The target is sulfurtransferase complex subunit TusB, from Gammaproteobacteria.

Target sequence: MGALHIVSRGGFAPSSLATCLRFLHPGDVLLLVDAAVEAAVHGSPGARQLAALPAGVTVRVLVSSLLEAGSAGRRLIKGAEFVDFDGFVDLADACTTSVSWG

Starting nanobody, numbered sequentially along the chain: QVQLVESGGGLVQAGDSLRLSCAASGRTSSTPDDGWFRQALGKEREFVAVILWRGGSTYYTDSVKGRFTISRDNAKNTVYLQMNSLKPEDTAVYYCARRETRYYSGGTFGELFDYWGQGTQVTVSS

Folding the sequences together gives this model.
Amino acid sequence: MGALHIVSRGGFAPSSLATCLRFLHPGDVLLLVDAAVEAAVHGSPGARQLAALPAGVTVRVLVSSLLEAGSAGRRLIKGAEFVDFDGFVDLADACTTSVSWG
Amino acid sequence: QVQLVESGGGLVQAGDSLRLSCAASGRTSSTPDDGWFRQALGKEREFVAVILWRGGSTYYTDSVKGRFTISRDNAKNTVYLQMNSLKPEDTAVYYCARRETRYYSGGTFGELFDYWGQGTQVTVSS
Repeated sequence: MGALHIVSRGGFAPSSLATCLRFLHPGDVLLLVDAAVEAAVHGSPGARQLAALPAGVTVRVLVSSLLEAGSAGRRLIKGAEFVDFDGFVDLADACTTSVSWG
Repeated sequence: QVQLVESGGGLVQAGDSLRLSCAASGRTSSTPDDGWFRQALGKEREFVAVILWRGGSTYYTDSVKGRFTISRDNAKNTVYLQMNSLKPEDTAVYYCARRETRYYSGGTFGELFDYWGQGTQVTVSS
């Protein structure tokens, strides 16, 4: 796998997500945690930014963050997948490096 | 196939406690996530609590934090919801649910769950 990009802050301009998107390469993983999980919610402002992702970038959303944000009843965009804490650890181990945004 | 059967519902007064049980039977995985959802009359079903298989982490909807506790007895293949300090707004049909698949795309949190019980009514009078 490429690099793991961890975005933790919500979408205010200039947002951590918008900045992160400029540095993504094919094979990278985008992991949304904490307040950033809202970007994966269907119909959110962040969802438009994710529509512009480079080909070959995968999106993951930390389940615990989504639940803590009170978003359990909201739909995620197509192409975003949940990971639990063990899945997060597996991503960090499998990726060549990790970069935190926000 | 997996069958989930809830029990422990009933009519109680505000401030009372109830304990719901969810017994799972049939072919089950060794790594399930288990949850409780509720549906009040005329409303959409909502998330209440979940206990994750890995690490036993628990999460709750805000309106029940500090009052409800989810737990699991793996030897009995049973999940519990301890409900303390019940309020009239807790009145609903409570469903247990089990997630056995690990990967999925999109949807709501509830759509992750593969199996659902028939529900048990909890009514809290003022």

All structures and binding effects here are computer predictions, not measurements.

## Positions 59, 107 and 109

Problem: The binder's Tyr59 (CDR2) touches target Leu67 and Glu68. In CDR3, Gly107 grazes target Arg75 and Leu76, while Phe109 rests on target Val63, Leu67 and Ala72. What do Y59H, G107I and F109V do?

Solution: Predicted binding is reduced, so the starting design remains the incumbent. The variant cannot be placed reliably. Smaller side chains may cover target Leu67 poorly, but no edit is isolated.

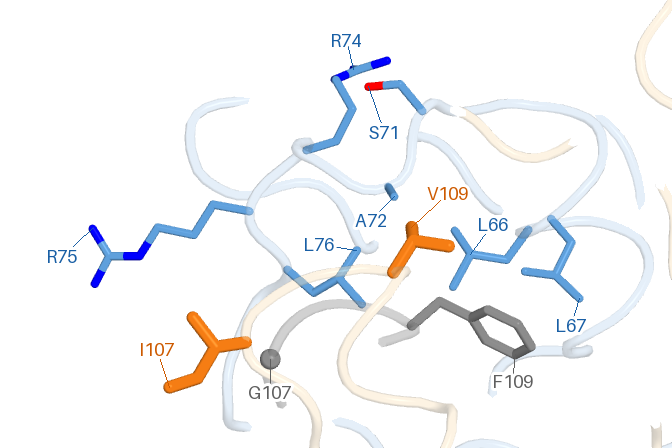
F109V and G107I near target Leu67, Ala72, Arg75 and Leu76, with old side chains gray, new ones orange and target residues blue. In every panel, a dashed line is a polar contact in that particular model; the discussion ignores those that don't recur across predictions.

## Position 110

Problem: Gly110, in the binder's CDR3, has no lasting target contact. How does G110R fare?

Solution: Computed binding goes down, with no trustworthy pose, and Gly110 stays. Contacts offer no explanation, though the loop may need glycine's flexibility.

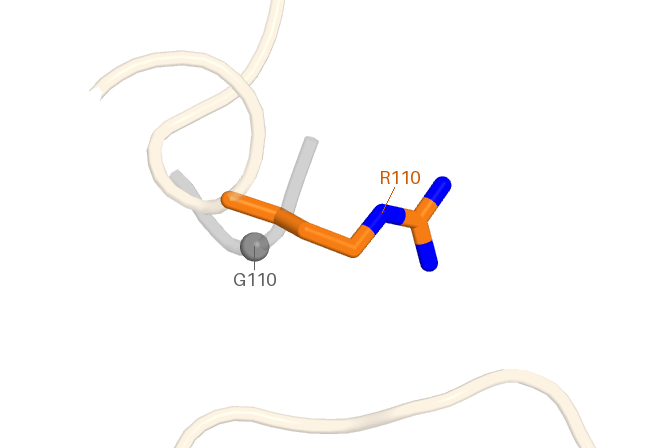
G110R, with no target residue close enough to draw.

## Positions 54, 106 and 109

Problem: The binder's Arg54 (CDR2) forms a salt bridge with target Asp86, Gly106 (CDR3) brushes target Ala80 and Phe82, and Phe109 covers the Leu67 patch. What follows from R54H, G106Y and F109L?

Solution: This variant is expected to be a weaker binder and is dropped. Its placement is uncertain. Histidine, mostly uncharged, could forfeit the salt bridge, although either other edit may be responsible.

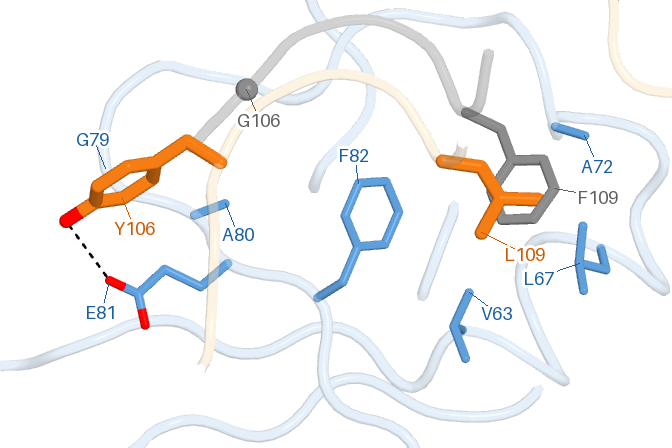
F109L and G106Y near target Val63, Leu67, Ala80 and Phe82.

## Positions 104 and 109

Problem: In the binder's CDR3, Tyr104 lies against target Phe82, and Phe109 against target Val63, Leu67 and Ala72. What about Y104W with F109I?

Solution: Predicted affinity falls, and the incumbent stands. No dependable pose emerges. Tryptophan may be too large, or isoleucine a poor substitute for a flat ring.

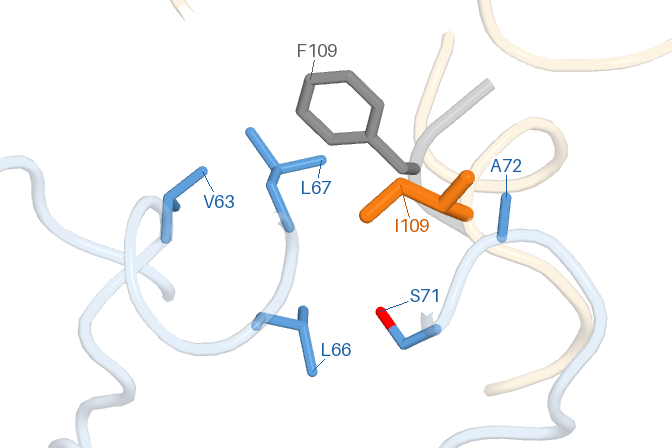
F109I near target Val63, Leu67 and Ala72.

## Position 107

Problem: The binder's Gly107 only skims target Arg75 and Leu76. What does G107N do?

Solution: The modelled interface improves, making this variant the incumbent. Asn107 nestles against both residues, hydrogen-bonds to Arg75 and the Leu76 backbone, and pairs its own backbone with Leu76. A small amide probably suits the polar groups of this target loop. Meanwhile, binder Leu52 replaces framework Phe47 against target Leu67.

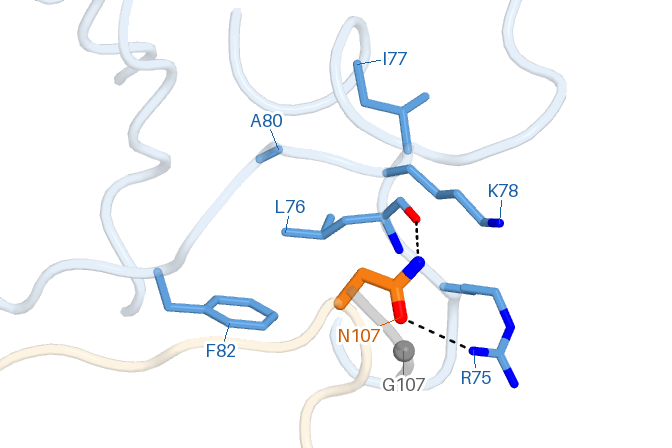
G107N beside target Arg75, Leu76 and Ile77.

## Positions 108 and 112

Problem: In the binder's CDR3, Thr108 touches target Arg75 and Leu112 touches target Phe82. How do T108Y and L112I fare?

Solution: Predicted affinity rises, and both edits are kept. Tyr108 spans target Gly73 and Arg75, Ile112 still meets Phe82, and binder Glu111 gains a salt bridge with Arg75. The ring plausibly steadies that arginine, though the edits are not tested apart.

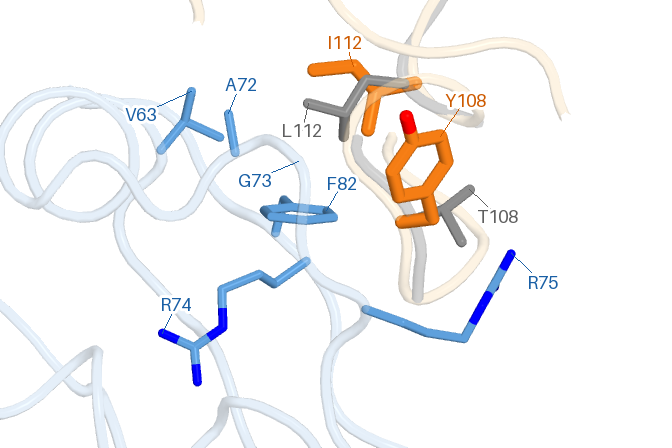
T108Y and L112I near target Gly73, Arg75 and Phe82.

## Position 106

Problem: The binder's Gly106 lightly contacts target Ala80, Glu81 and Phe82. What is the effect of G106I?

Solution: Computed binding goes down sharply, so glycine stays. The variant has no reliable pose. A branched side chain may crowd the target strand or distort the binder's loop.

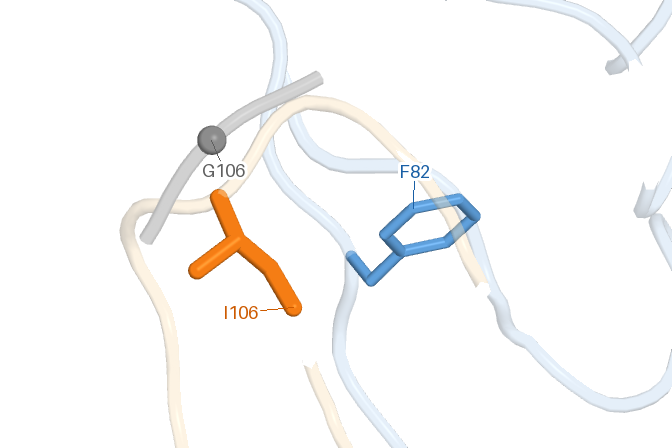
G106I beside target Phe82.

## Positions 107 and 108

Problem: The binder's Asn107 hydrogen-bonds to target Arg75 and Leu76, while Tyr108 covers target Gly73 and Arg75. What do N107D and Y108Q do?

Solution: The modelled interface deteriorates, and neither edit is kept. Asp107 forms a salt bridge with Arg75 but loses the side-chain hydrogen bond to Leu76's backbone. Gln108 misses Gly73, and binder Glu111 loses its bridge. These losses apparently outweigh new contacts from binder Arg99 and Tyr103.

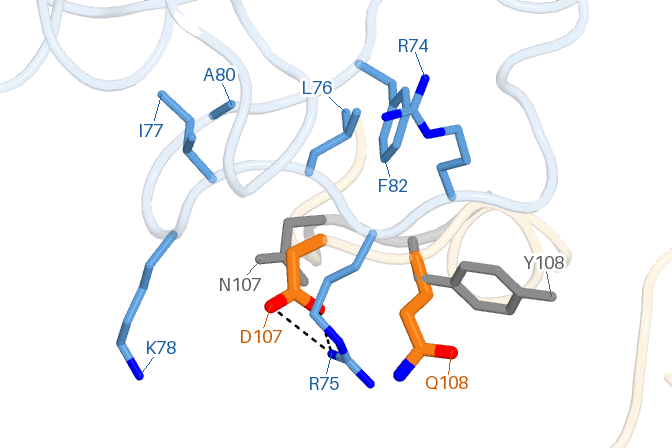
N107D and Y108Q near target Arg74, Arg75 and Leu76.

## Positions 53, 102 and 103

Problem: The binder's Trp53 (CDR2) and Tyr103 (CDR3) lack stable target contacts. Its Arg102 touches target Asp86, hydrogen-bonds to that backbone and bridges to target Asp90. What follows from W53R, R102S and Y103F?

Solution: The variant is expected to be a stronger binder and becomes the incumbent. Arg53 forms salt bridges with target Asp84 and Asp86. Ser102 hydrogen-bonds to Asp84, backbone included, and Phe103 settles against target Arg60, Val83, Gly87, Asp90 and Leu91. Binder Tyr104 also pairs backbones with target Phe82. Together, the edits seem to seat CDR3 along the target strand.

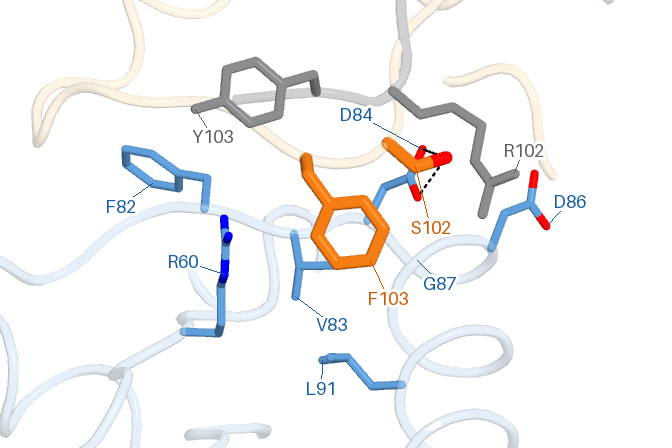
R102S and Y103F near target Arg60, Val83, Asp84 and Leu91.

## Positions 102 and 107

Problem: The binder's Ser102 hydrogen-bonds to target Asp84, and Asn107 to target Arg75 and Leu76. How do S102R and N107D fare?

Solution: Predicted affinity falls steeply, leaving the incumbent in place. Arg102 bridges to target Asp90 and Asp107 to Arg75, but the Ser102 bonds vanish, as does Asn107's side-chain bond to Leu76. Binder Tyr104 loses its backbone pairing, and Phe103 leaves target Arg60. Salt bridges appear to be a poor trade for this close fit.

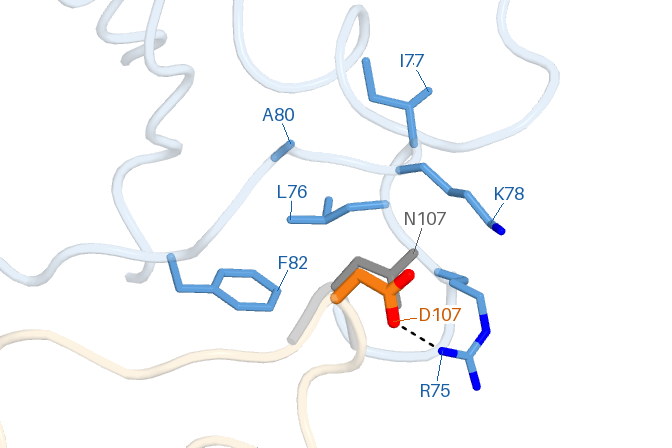
N107D beside target Arg75 and Leu76.

## Position 111

Problem: Glu111, in the binder's CDR3, forms a salt bridge with target Arg75. What does E111D do?

Solution: Predicted binding is reduced, so Glu111 stays. Asp111 holds no target contact, and binder Tyr108 leaves target Gly73, although Ile112 gains target Val63. Aspartate has the same charge but is probably too short.

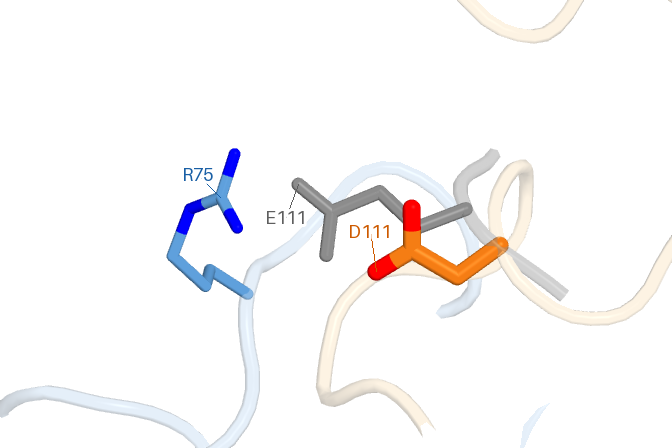
E111D near target Arg75.

## Positions 54 and 108

Problem: The binder's Arg54 touches target Phe85 and bridges to Asp86, while Tyr108 lies on target Gly73 and Arg75. What about R54L with Y108F?

Solution: This variant is expected to be a much weaker binder and is discarded. Its pose is unresolved. Losing the charge facing Asp86 is a plausible cause, but tyrosine's hydroxyl may matter too.

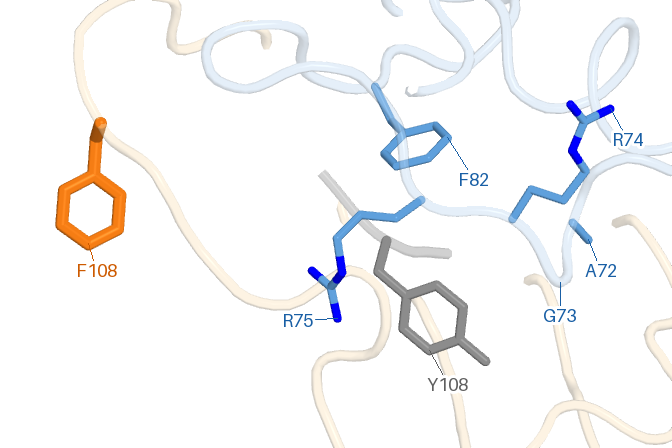
Y108F, overlaid on the incumbent's pose, near target Gly73 and Arg75.

## Positions 32, 33 and 99

Problem: The binder's Pro32 and Asp33 (CDR1) make no persistent target contact, whereas Arg99 (CDR3) bridges to target Asp84. What do P32A, D33T and R99T do?

Solution: Computed binding goes up, and all three edits carry forward. None of the new residues holds a target contact, and binder Arg53 also loses its Asp84 bridge. However, binder Tyr104 now hydrogen-bonds to Asp84, while Arg54 and Ser102 press against target Asp86. The benefit may be indirect, and the contacts do not fully explain it.

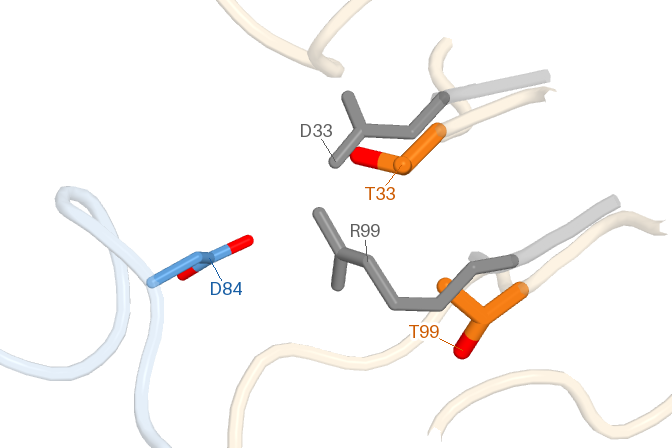
R99T and D33T near target Asp84.

## Positions 106 and 109

Problem: The binder's Gly106 now makes a backbone hydrogen bond to target Glu81, and Phe109 still covers target Val63, Leu67 and Ala72. How do G106H and F109W fare?

Solution: The modelled interface deteriorates, and the incumbent holds. Trp109 keeps the same partners, but His106 loses the hydrogen bond and only grazes the target. Binder Tyr108 gains target Arg74, while binder Val50 and Tyr104 lose packing against target Leu67 and Asp84, respectively. Added bulk may push the surfaces apart.

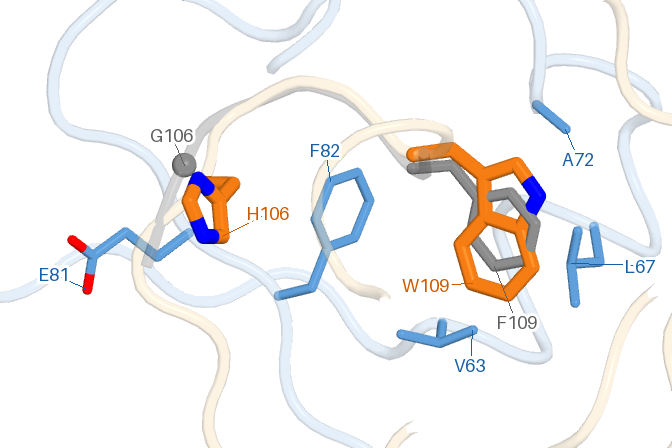
F109W and G106H near target Val63, Leu67, Glu81 and Phe82.

## Positions 53 and 109

Problem: The binder's Arg53 bridges to target Asp86, and Phe109 sits on the Leu67 patch. What follows from R53Y and F109V?

Solution: Predicted binding is greatly reduced, and both edits are dropped. No credible pose results. Removing a complementary charge and shrinking a hydrophobic anchor could each contribute.

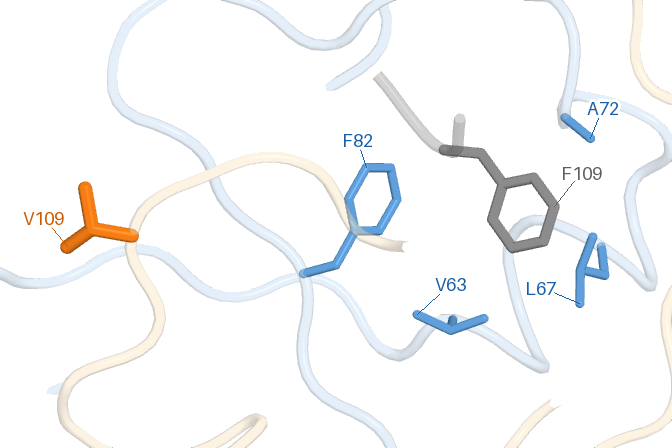
F109V, overlaid on the incumbent's pose, near target Val63, Leu67 and Ala72.

## Positions 101 and 112

Problem: In the binder's CDR3, Thr101 brushes target Asp84 and Ile112 contacts target Phe82. What do T101Y and I112Y do?

Solution: Predicted affinity falls, so the incumbent remains. Tyr101 still only brushes Asp84, while Tyr112 reaches target Val63 as well as Phe82. Binder Arg53, Gly106 and Asn107 gain polar contacts, but Tyr104 loses target Arg60, Val63 and Phe82. The new ring at 112 may displace it.

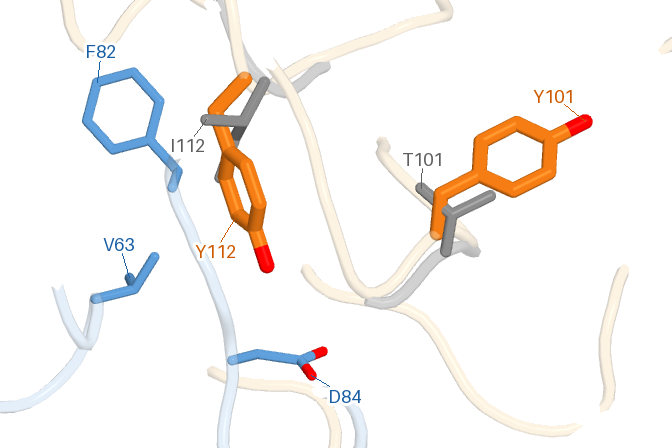
I112Y and T101Y near target Val63, Phe82 and Asp84.

## The final design

The best design carries P32A, D33T, W53R, R99T, R102S, Y103F, G107N, T108Y and L112I. Its modelled interface is confident, and it is expected to be a much stronger binder than the start.

Final sequence: QVQLVESGGGLVQAGDSLRLSCAASGRTSSTATDGWFRQALGKEREFVAVILRRGGSTYYTDSVKGRFTISRDNAKNTVYLQMNSLKPEDTAVYYCARTETSFYSGNYFGEIFDYWGQGTQVTVSS

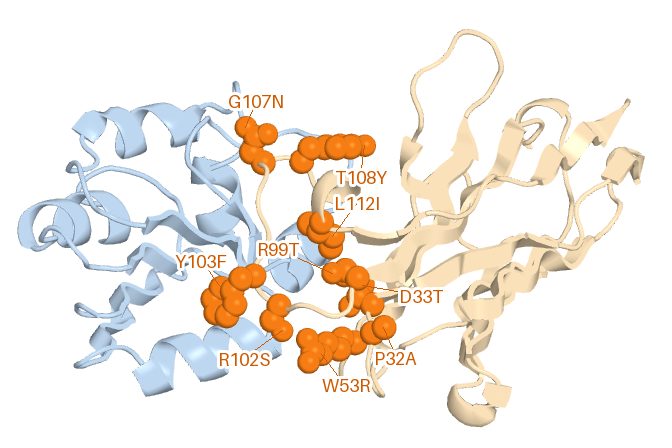
The final complex, with the target pale blue, the binder pale orange and changed side chains as orange spheres.

## What the target wants

The predictions favor a CDR3 lying closely along target Glu81 to Asp84, with a small polar serine at binder position 102, aromatic rings at 103 and 104, and glycine at 106. The target loop around Arg75 suits an amide at 107, tyrosine at 108 and glutamate's reach at 111.

They also favor hydrophobic cover: binder Phe109, Val50, Leu52 and Tyr59 around target Leu67, and Ile112 against target Phe82. Arginines at binder positions 53 and 54 complement target Asp86.

The predictions argue against isoleucine at 106, arginine at 110 and aspartate at 111, each tested alone. Replacing Phe109 or either CDR2 arginine, enlarging 112, or trading hydrogen bonds for salt bridges at 102 and 107 also looks unfavorable, though that evidence comes only from combined edits.